# Design review: a minibinder against a Pantoea LuxR family protein

The starting design is an 86-residue minibinder that rests its third and fourth helices on a mostly helical surface of a regulatory LuxR family protein from Pantoea.

Target sequence, possibly a single domain: MELKSTQGKKVYLTEQELSLSWLFMTGMTVNQIAYQMASPVHVIYYLKQKIMQKVGVRNNSEFILWLIHLRK

Starting binder: SIRRAIEGLLDPVPRSEEEARRRLEEVKRRIRASGADVERLKQNVTAAFLKAIRTARNNEDSARRFDLATDLMEEIKRIERERAAQ

This is the structural model for those sequences.
């Protein structure tokens, strides 16, 4: 899915990245997501950090705000 | 069933915003009429979204499914707050 970073640049989220982002936006923790996806916690955390780097946010609060603003 | 209704919101992807809105309002109505458990509803939306996003053929389908699943989850959280206030 093609989106805009915090700096206005086009970024692409894969199906996996979009799924993970949605789970975080709904309020799930890393532990809850790891259980839901049958994945190790460190993998979920690594993927979250890579998404955050891609979209240009530095912390969880900025990430959640960016996700909310995607919907305007 | 409510689970099937939730799945039908996202798959097949609605072809227009009007159809998406109609499906969303109907699912909201059925959820409220059913009295279904909030945690079960959250699980059903989550499972339906994860399943549907795997079959997305393009960015528009993914975006529409993302938005619909989000809107429904927000409605379920509104129901949760209303029940907690009683």
């Amino acid at each position: 899915m093609e989106l805009k970073s915090t700096q206005g640049k086009k970024v692409y989220l894969t199906e996996q990245e979009l799924s993970l982002s949605w789970l975080f936006m709904t309020g799930m923790t890393v532990n809850q997501i790891a259980y839901q996806m049958a994945s190790p916690v460190h993998v979920i955390y690594y993927l979250k950090q890579k998404i955050m780097q891609k979209v240009g946010v530095r912390n969880n609060s900025e990430f959640i705000l960016w996700l909310i603003h995607l919907r305007k | 069933s409510i689970r099937r209704a939730i799945e039908g919101l996202l798959d097949p992807v609605p072809r227009s915003e009007e159809e998406a809105r109609r499906r969303l309002e109907e699912v909201k109505r059925r959820i409220r009429a059913s009295g279904a458990d909030v945690e079960r509803l959250k699980q059903n939306v989550t499972a339906a979204f994860l399943k549907a996003i795997r079959t997305a053929r393009n960015n528009e389908d993914s975006a529409r499914r993302f938005d619909l699943a989000t809107d429904l989850m927000e409605e379920i959280k509104r129901i949760e707050r209303e029940r907690a206030a009683q």

Target W22 is the hub, surrounded by binder V45, T46 and F49 from helix 3 and F66, A69, T70 and M73 from helix 4. The start of helix 4 lies against target M1, while binder D67, D71 and E74 form salt bridges with target R71.

All structures and effects here are computed predictions, with no experimental confirmation. Each round mutates the reference, the best design so far.

## Round 1: T70A

Bottom line on T70A: predicted binding is essentially unaffected. In helix 4, alanine gives up threonine's hydrogen bond to target W22 and most of its packing against target M25 and R71. Binder T46 picks up a hydrogen bond to that tryptophan, which may compensate. The starting design remains the reference.

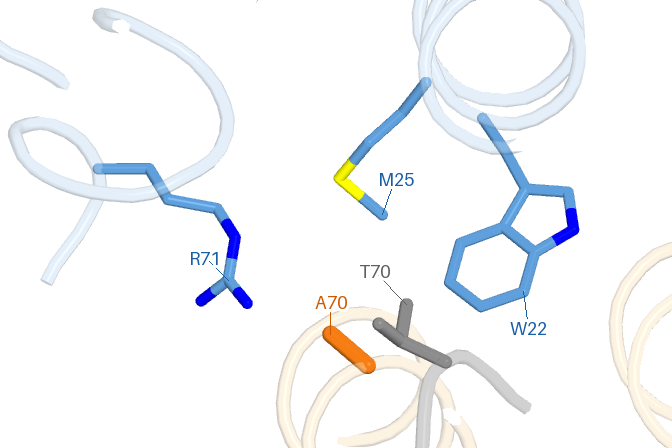
T70A beside target W22, M25 and R71, with the old side chain gray, the new one orange and target residues blue. These views use one predicted model apiece and draw its polar contacts as dashes; some don't hold up in repeat predictions, and the text doesn't count them.

## Round 2: L50K

L50K, within the binding region of helix 3, is predicted to disfavor binding. Leucine rests against target S19 and Q36, whereas lysine only grazes those residues and target M37. A flexible, charged side chain probably covers this patch less well than a compact hydrophobic one.

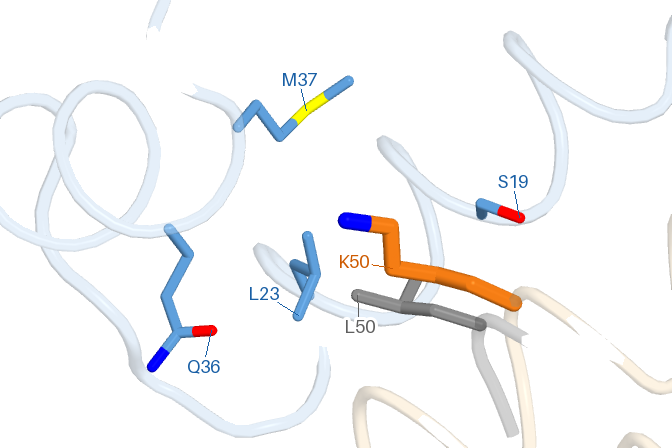
L50K with target S19, L23, Q36 and M37.

## Round 3: V45A

Variant V45A is modelled as affinity-preserving and is not adopted. The shorter helix 3 side chain nearly loses touch with target W22, while binder F49 gains contact with target S19. Valine's share of the packing around the tryptophan appears dispensable.

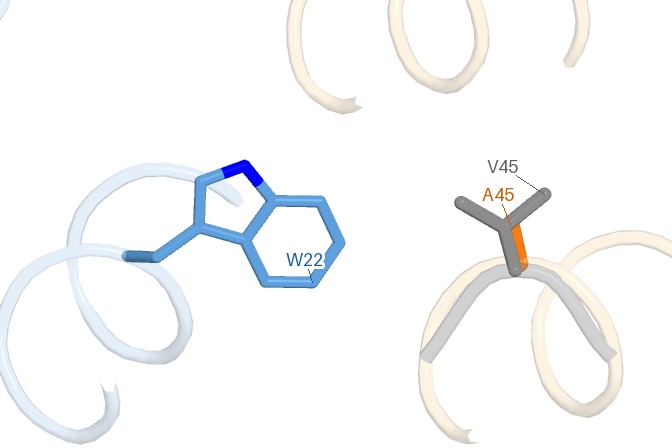
V45A next to target W22.

## Round 4: R54Y

R54Y comes out with poorer predicted binding. The helix 3 arginine only brushes target E15, and tyrosine makes no lasting contact. Losing a positive charge near that glutamate might matter, but the contacts alone do not explain the result.

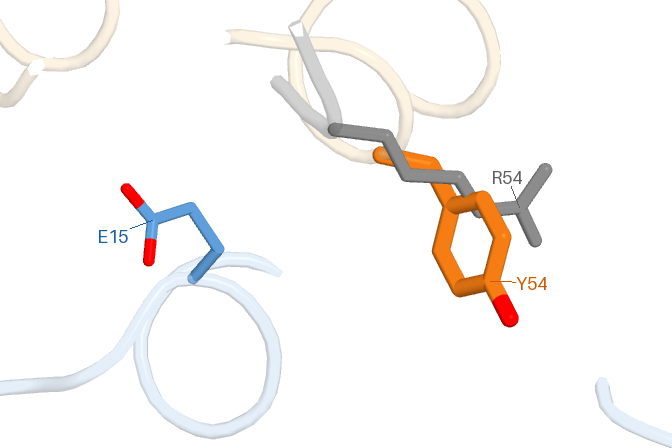
R54Y and target E15.

## Round 5: N59W and A63V

Together, N59W and A63V at the start of helix 4 strongly disfavor binding in the prediction. Asparagine lies against target M1; tryptophan hydrogen-bonds to that residue's backbone and spreads over target Y12, L13 and L18. Valine keeps alanine's contact with target M1. The added contacts do not explain so large a loss. Crowding is possible, but neither mutation can be singled out.

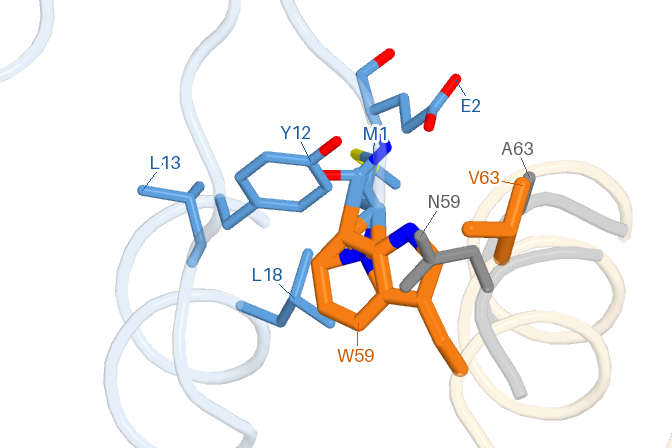
N59W and A63V with target M1, E2, Y12, L13 and L18.

## Round 6: L50S

Variant L50S is predicted to lower affinity. Serine retains only a faint touch on target S19 and does not reach target Q36. New contacts from binder T46 and F49 do not make up the difference. As with lysine, the result suggests that this position needs hydrophobic bulk.

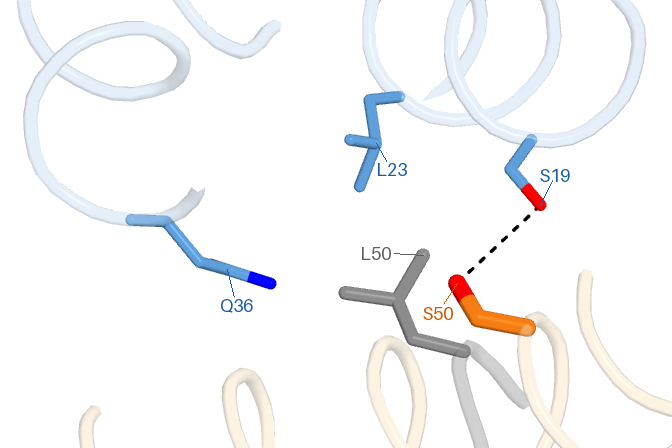
L50S with target S19, L23 and Q36.

## Round 7: F66H and D67G

Bottom line on F66H with D67G: much poorer predicted binding. Histidine keeps phenylalanine's contacts with target L18, W22 and M25 but loses target R71, and glycine removes the salt bridge to that arginine. A more polar ring, a missing charge and a more flexible helix 4 could all contribute.

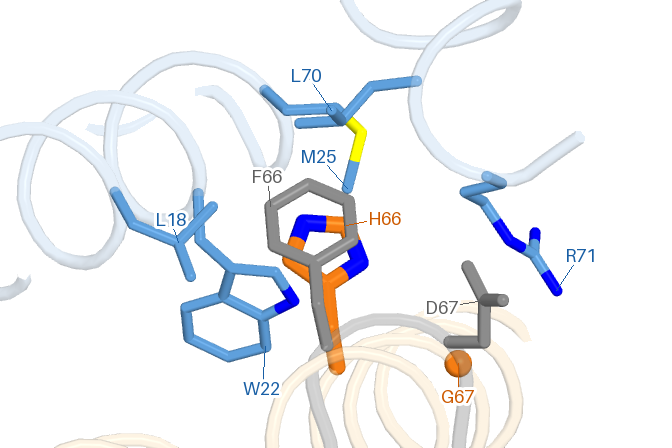
F66H and D67G with target L18, W22, M25, L70 and R71.

## Round 8: T70G

T70G, on the binding face of helix 4, is expected to disfavor binding. Like alanine, glycine drops the hydrogen bond to target W22 and most contact with target M25 and R71, and binder T46 again supplies a replacement bond. Binder M73 also leaves target T26. Since alanine is tolerated on this reference, glycine's poor helix propensity or its lack of even a methyl group may explain the cost.

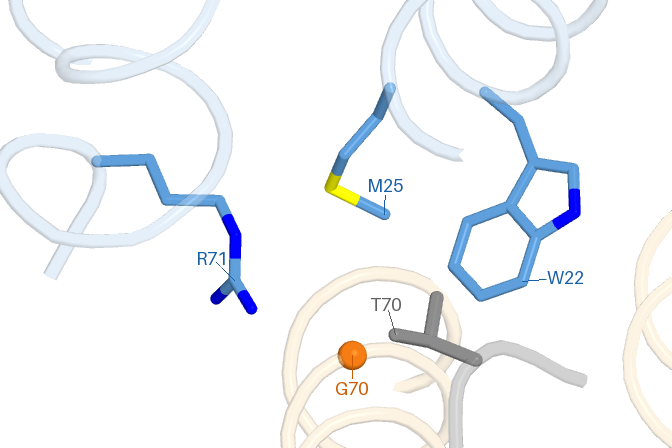
T70G beside target W22, M25 and R71.

## Round 9: F66W

Variant F66W is modelled as strongly affinity-enhancing and becomes the reference. Phenylalanine contacts target L18, W22, M25 and R71; tryptophan keeps these and extends to target M1, S21, L67 and L70. The larger indole ring appears to fill a mostly hydrophobic hollow that phenylalanine only partly occupies. Meanwhile, the hydrogen bond to target W22 passes from binder T70 to T46.

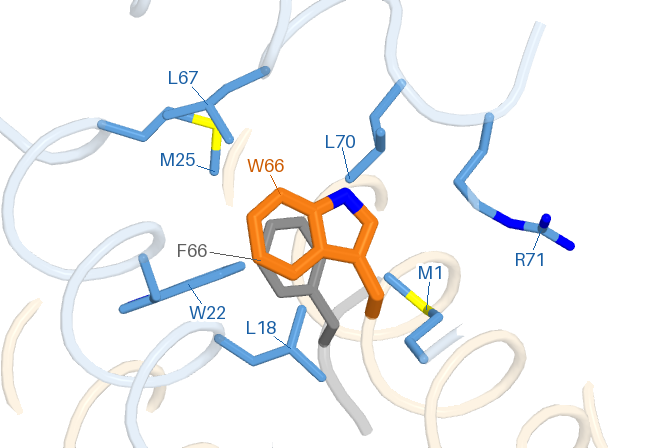
F66W among target M1, L18, W22, M25, L67, L70 and R71.

## Round 10: T46V and S62Y

For T46V with S62Y, the prediction is poorer binding. In helix 3, valine cannot make threonine's hydrogen bond to target W22 and sits against target L23 and Q36 instead. In helix 4, tyrosine extends serine's contact with target M1 to target E15 and L18, while binder N59 loses its hold on target E2. The bulky ring may unsettle that end of the interface, though this round cannot separate the mutations.

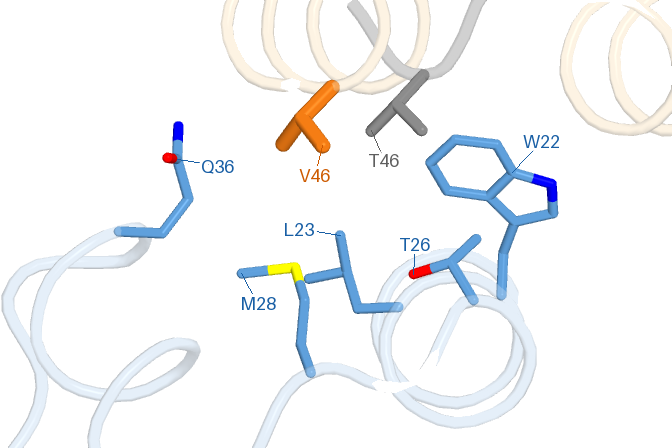
T46V with target W22, L23, T26, M28 and Q36.

## Round 11: I53M and N59D

I53M in helix 3 and N59D in helix 4 together favor predicted binding, and both join F66W in the reference. Methionine rests on target L18, as isoleucine does. Aspartate keeps asparagine's hydrogen bond to the backbone of target E2 and adds one to that of target M1, plausibly because a carboxylate suits exposed backbone donors. Binder T70 also takes back the bond to target W22 from binder T46. The gain belongs to the pair.

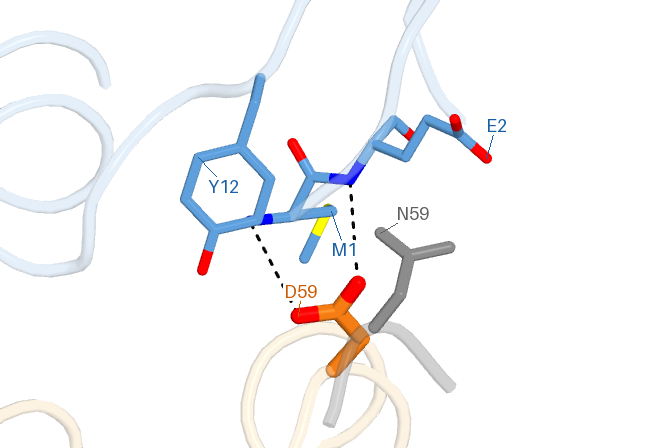
N59D with target M1, E2 and Y12.

## Round 12: A69I

Variant A69I is computed to be affinity-lowering. Both side chains touch target W22 from helix 4, so the extra bulk finds no new partner, and neighboring binder T70 loses contact with target M25. The space beside the tryptophan is probably too tight for a branched residue.

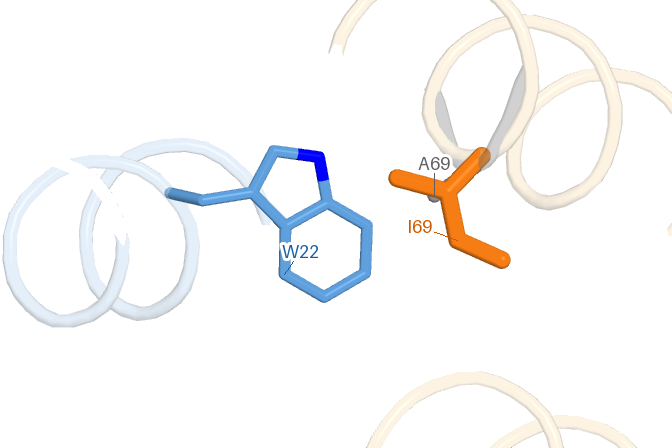
A69I next to target W22.

## Round 13: T46V

Bottom line on T46V alone: predicted binding is about the same, and the reference keeps threonine. T46 now only skims the target, while valine settles against target L23 and Q36. With binder T70 supplying the hydrogen bond to target W22, the hydroxyl at 46 seems expendable. Round 10 uses a different reference, so this does not establish S62Y as the cause of that loss.

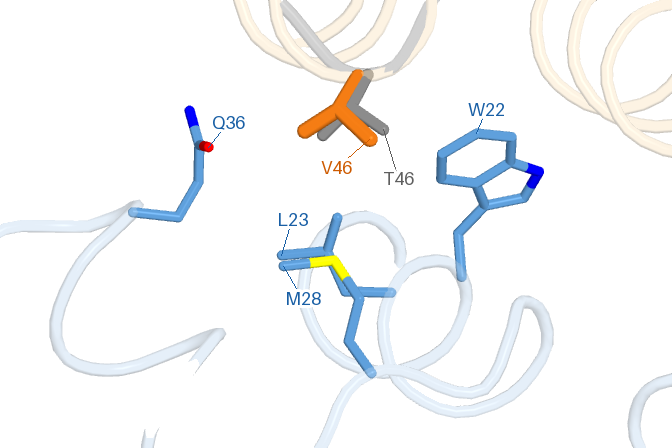
T46V with target W22, L23, M28 and Q36.

## Round 14: M53T

M53T, within the binding region of helix 3, is predicted to work against binding. Threonine trades methionine's packing against target L18 for a hydrogen bond to target S19, and binder A56 and S62 gain contacts with target E15. These additions apparently do not replace hydrophobic cover for the leucine.

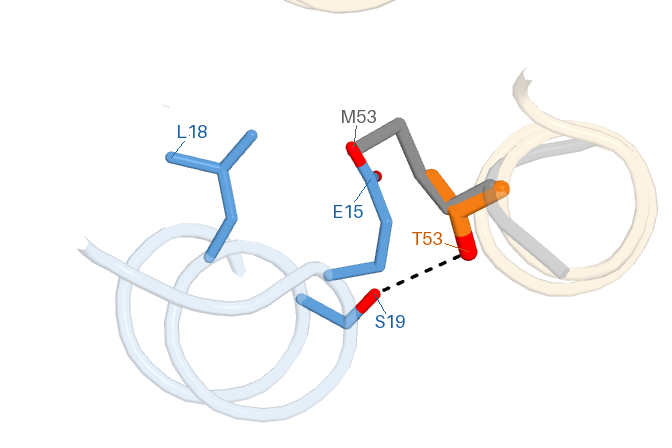
M53T with target E15, L18 and S19.

## Round 15: T55A and T70A

The variant combining T55A and T70A is modelled as affinity-lowering. Position 55, in helix 3, has no stable target contact either way. Alanine at 70 loses the hydrogen bond to target W22 and the packing against target M25, and binder D59 lets go of target E2. Binder T46 again bonds to the tryptophan. Because T70A is neutral in round 1, either T70 matters more on this reference or T55A carries an indirect cost.

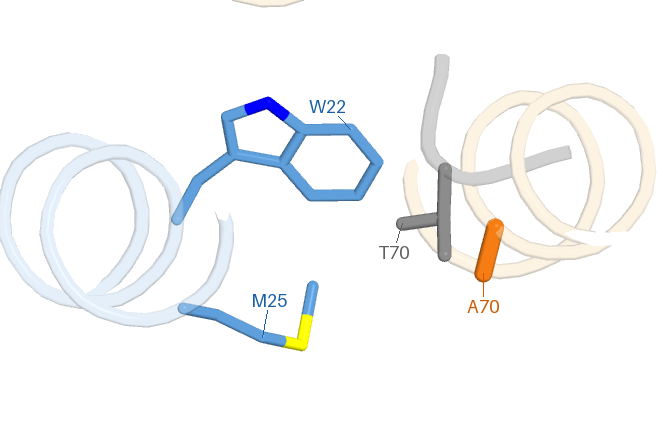
T70A beside target W22 and M25.

## Round 16: D67L

D67L yields poorer predicted binding. Leucine still lies against target R71 but cannot form aspartate's salt bridge, and binder W66 loses contact with target S21 and R71. The charge pair may both attract the arginine and hold it against the binder's tryptophan.

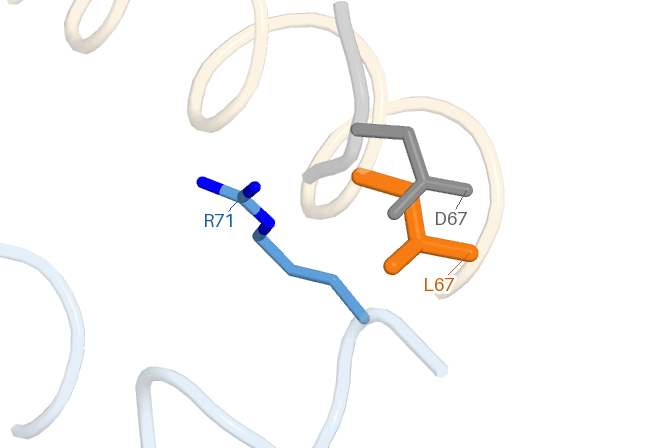
D67L next to target R71.

## Round 17: D59A and K77E

D59A and K77E, at opposite ends of helix 4's binding face, are together expected to disfavor binding. Alanine loses aspartate's hydrogen bonds to the backbone of target M1 and E2. Glutamate loses lysine's bond to the backbone of target T26, presumably because it cannot donate to a carbonyl. Either loss could account for the result.

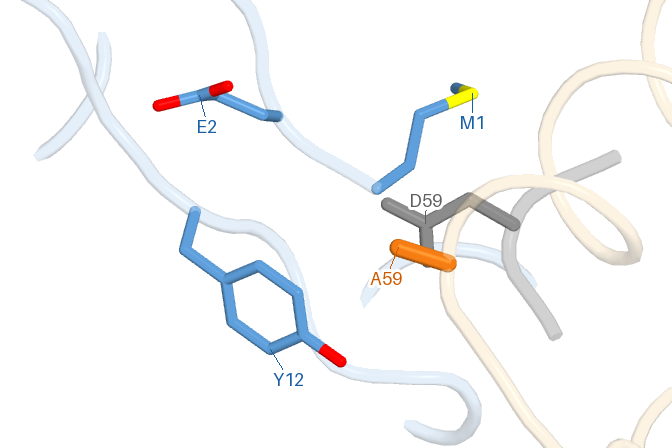
D59A with target M1, E2 and Y12.

## Round 18: T70G

Variant T70G is predicted to lower affinity on this reference too. Glycine removes the hydrogen bond to target W22 and the contact with target M25. Farther away, binder D59 loses its bond to target E2, and binder D67 its salt bridge with target R71, consistent with a loosened helix 4.

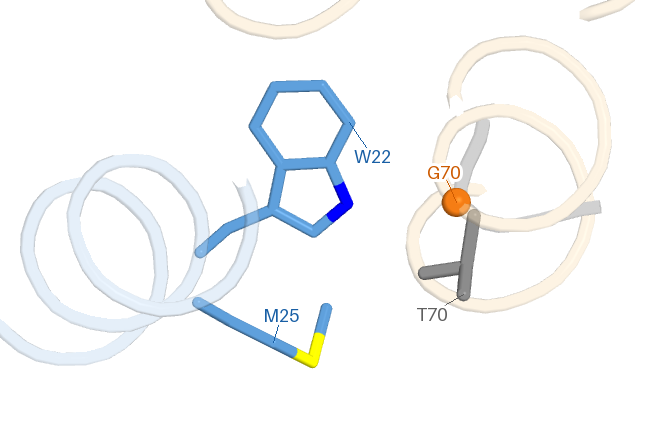
T70G beside target W22 and M25.

## Round 19: D59L

Bottom line on D59L: poorer predicted binding. Leucine still touches target M1, but its side chain cannot hydrogen-bond to the backbone of target M1 or E2. This single mutation suggests that aspartate's polar contacts matter beyond simple packing.

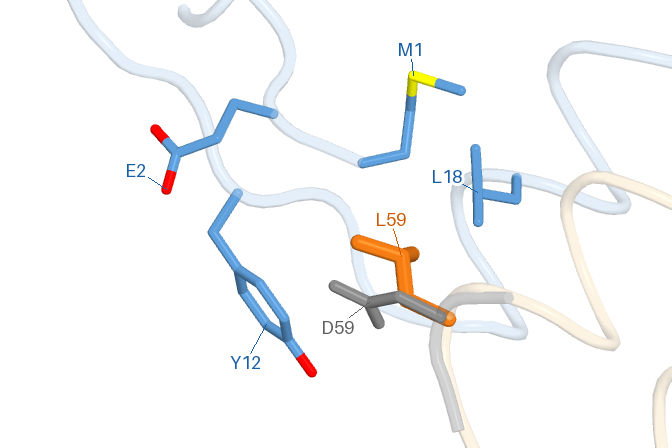
D59L with target M1, E2, Y12 and L18.

## The final design and what the target wants

The best design carries I53M, N59D and F66W. It is predicted to bind far better than the start, with a confidently modelled interface.

Final binder: SIRRAIEGLLDPVPRSEEEARRRLEEVKRRIRASGADVERLKQNVTAAFLKAMRTARNDEDSARRWDLATDLMEEIKRIERERAAQ

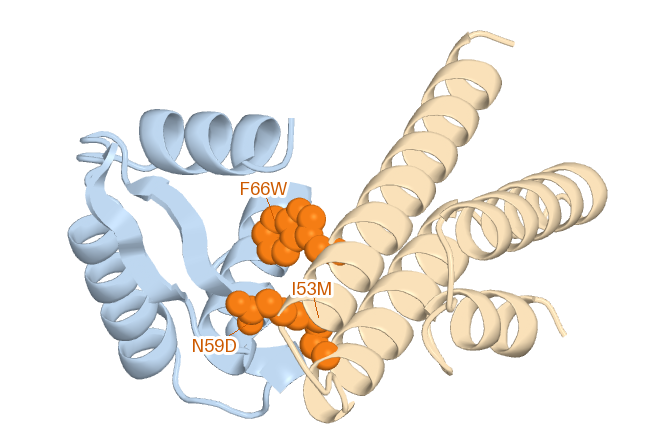
The final complex, with the target pale blue, the binder pale orange and the side chains changed by I53M, N59D and F66W as orange spheres.

The predictions favor, above all, tryptophan at binder position 66, filling the hollow lined by target L18, S21, W22, M25, L67 and L70. Around target W22, they favor a small alanine at binder 69 and support keeping the hydrogen-bonding threonine at 70. Binder F49 and M73 also flank that ring but are untested, while V45A and T46V are each tolerated alone. On helix 3, hydrophobic side chains fare best at binder 50 and 53.

The favored polar anchors are binder D59 against the backbone of target M1 and E2, and binder D67 against target R71. Binder K77 reaches the backbone of target T26, although its value is never isolated.

The predictions argue against lysine or serine at binder 50, threonine at 53, tyrosine at 54, leucine at 59 or 67, isoleucine at 69 and glycine at 70. Added bulk at binder 59, 62 and 63 also fares poorly, though that evidence comes from paired mutations.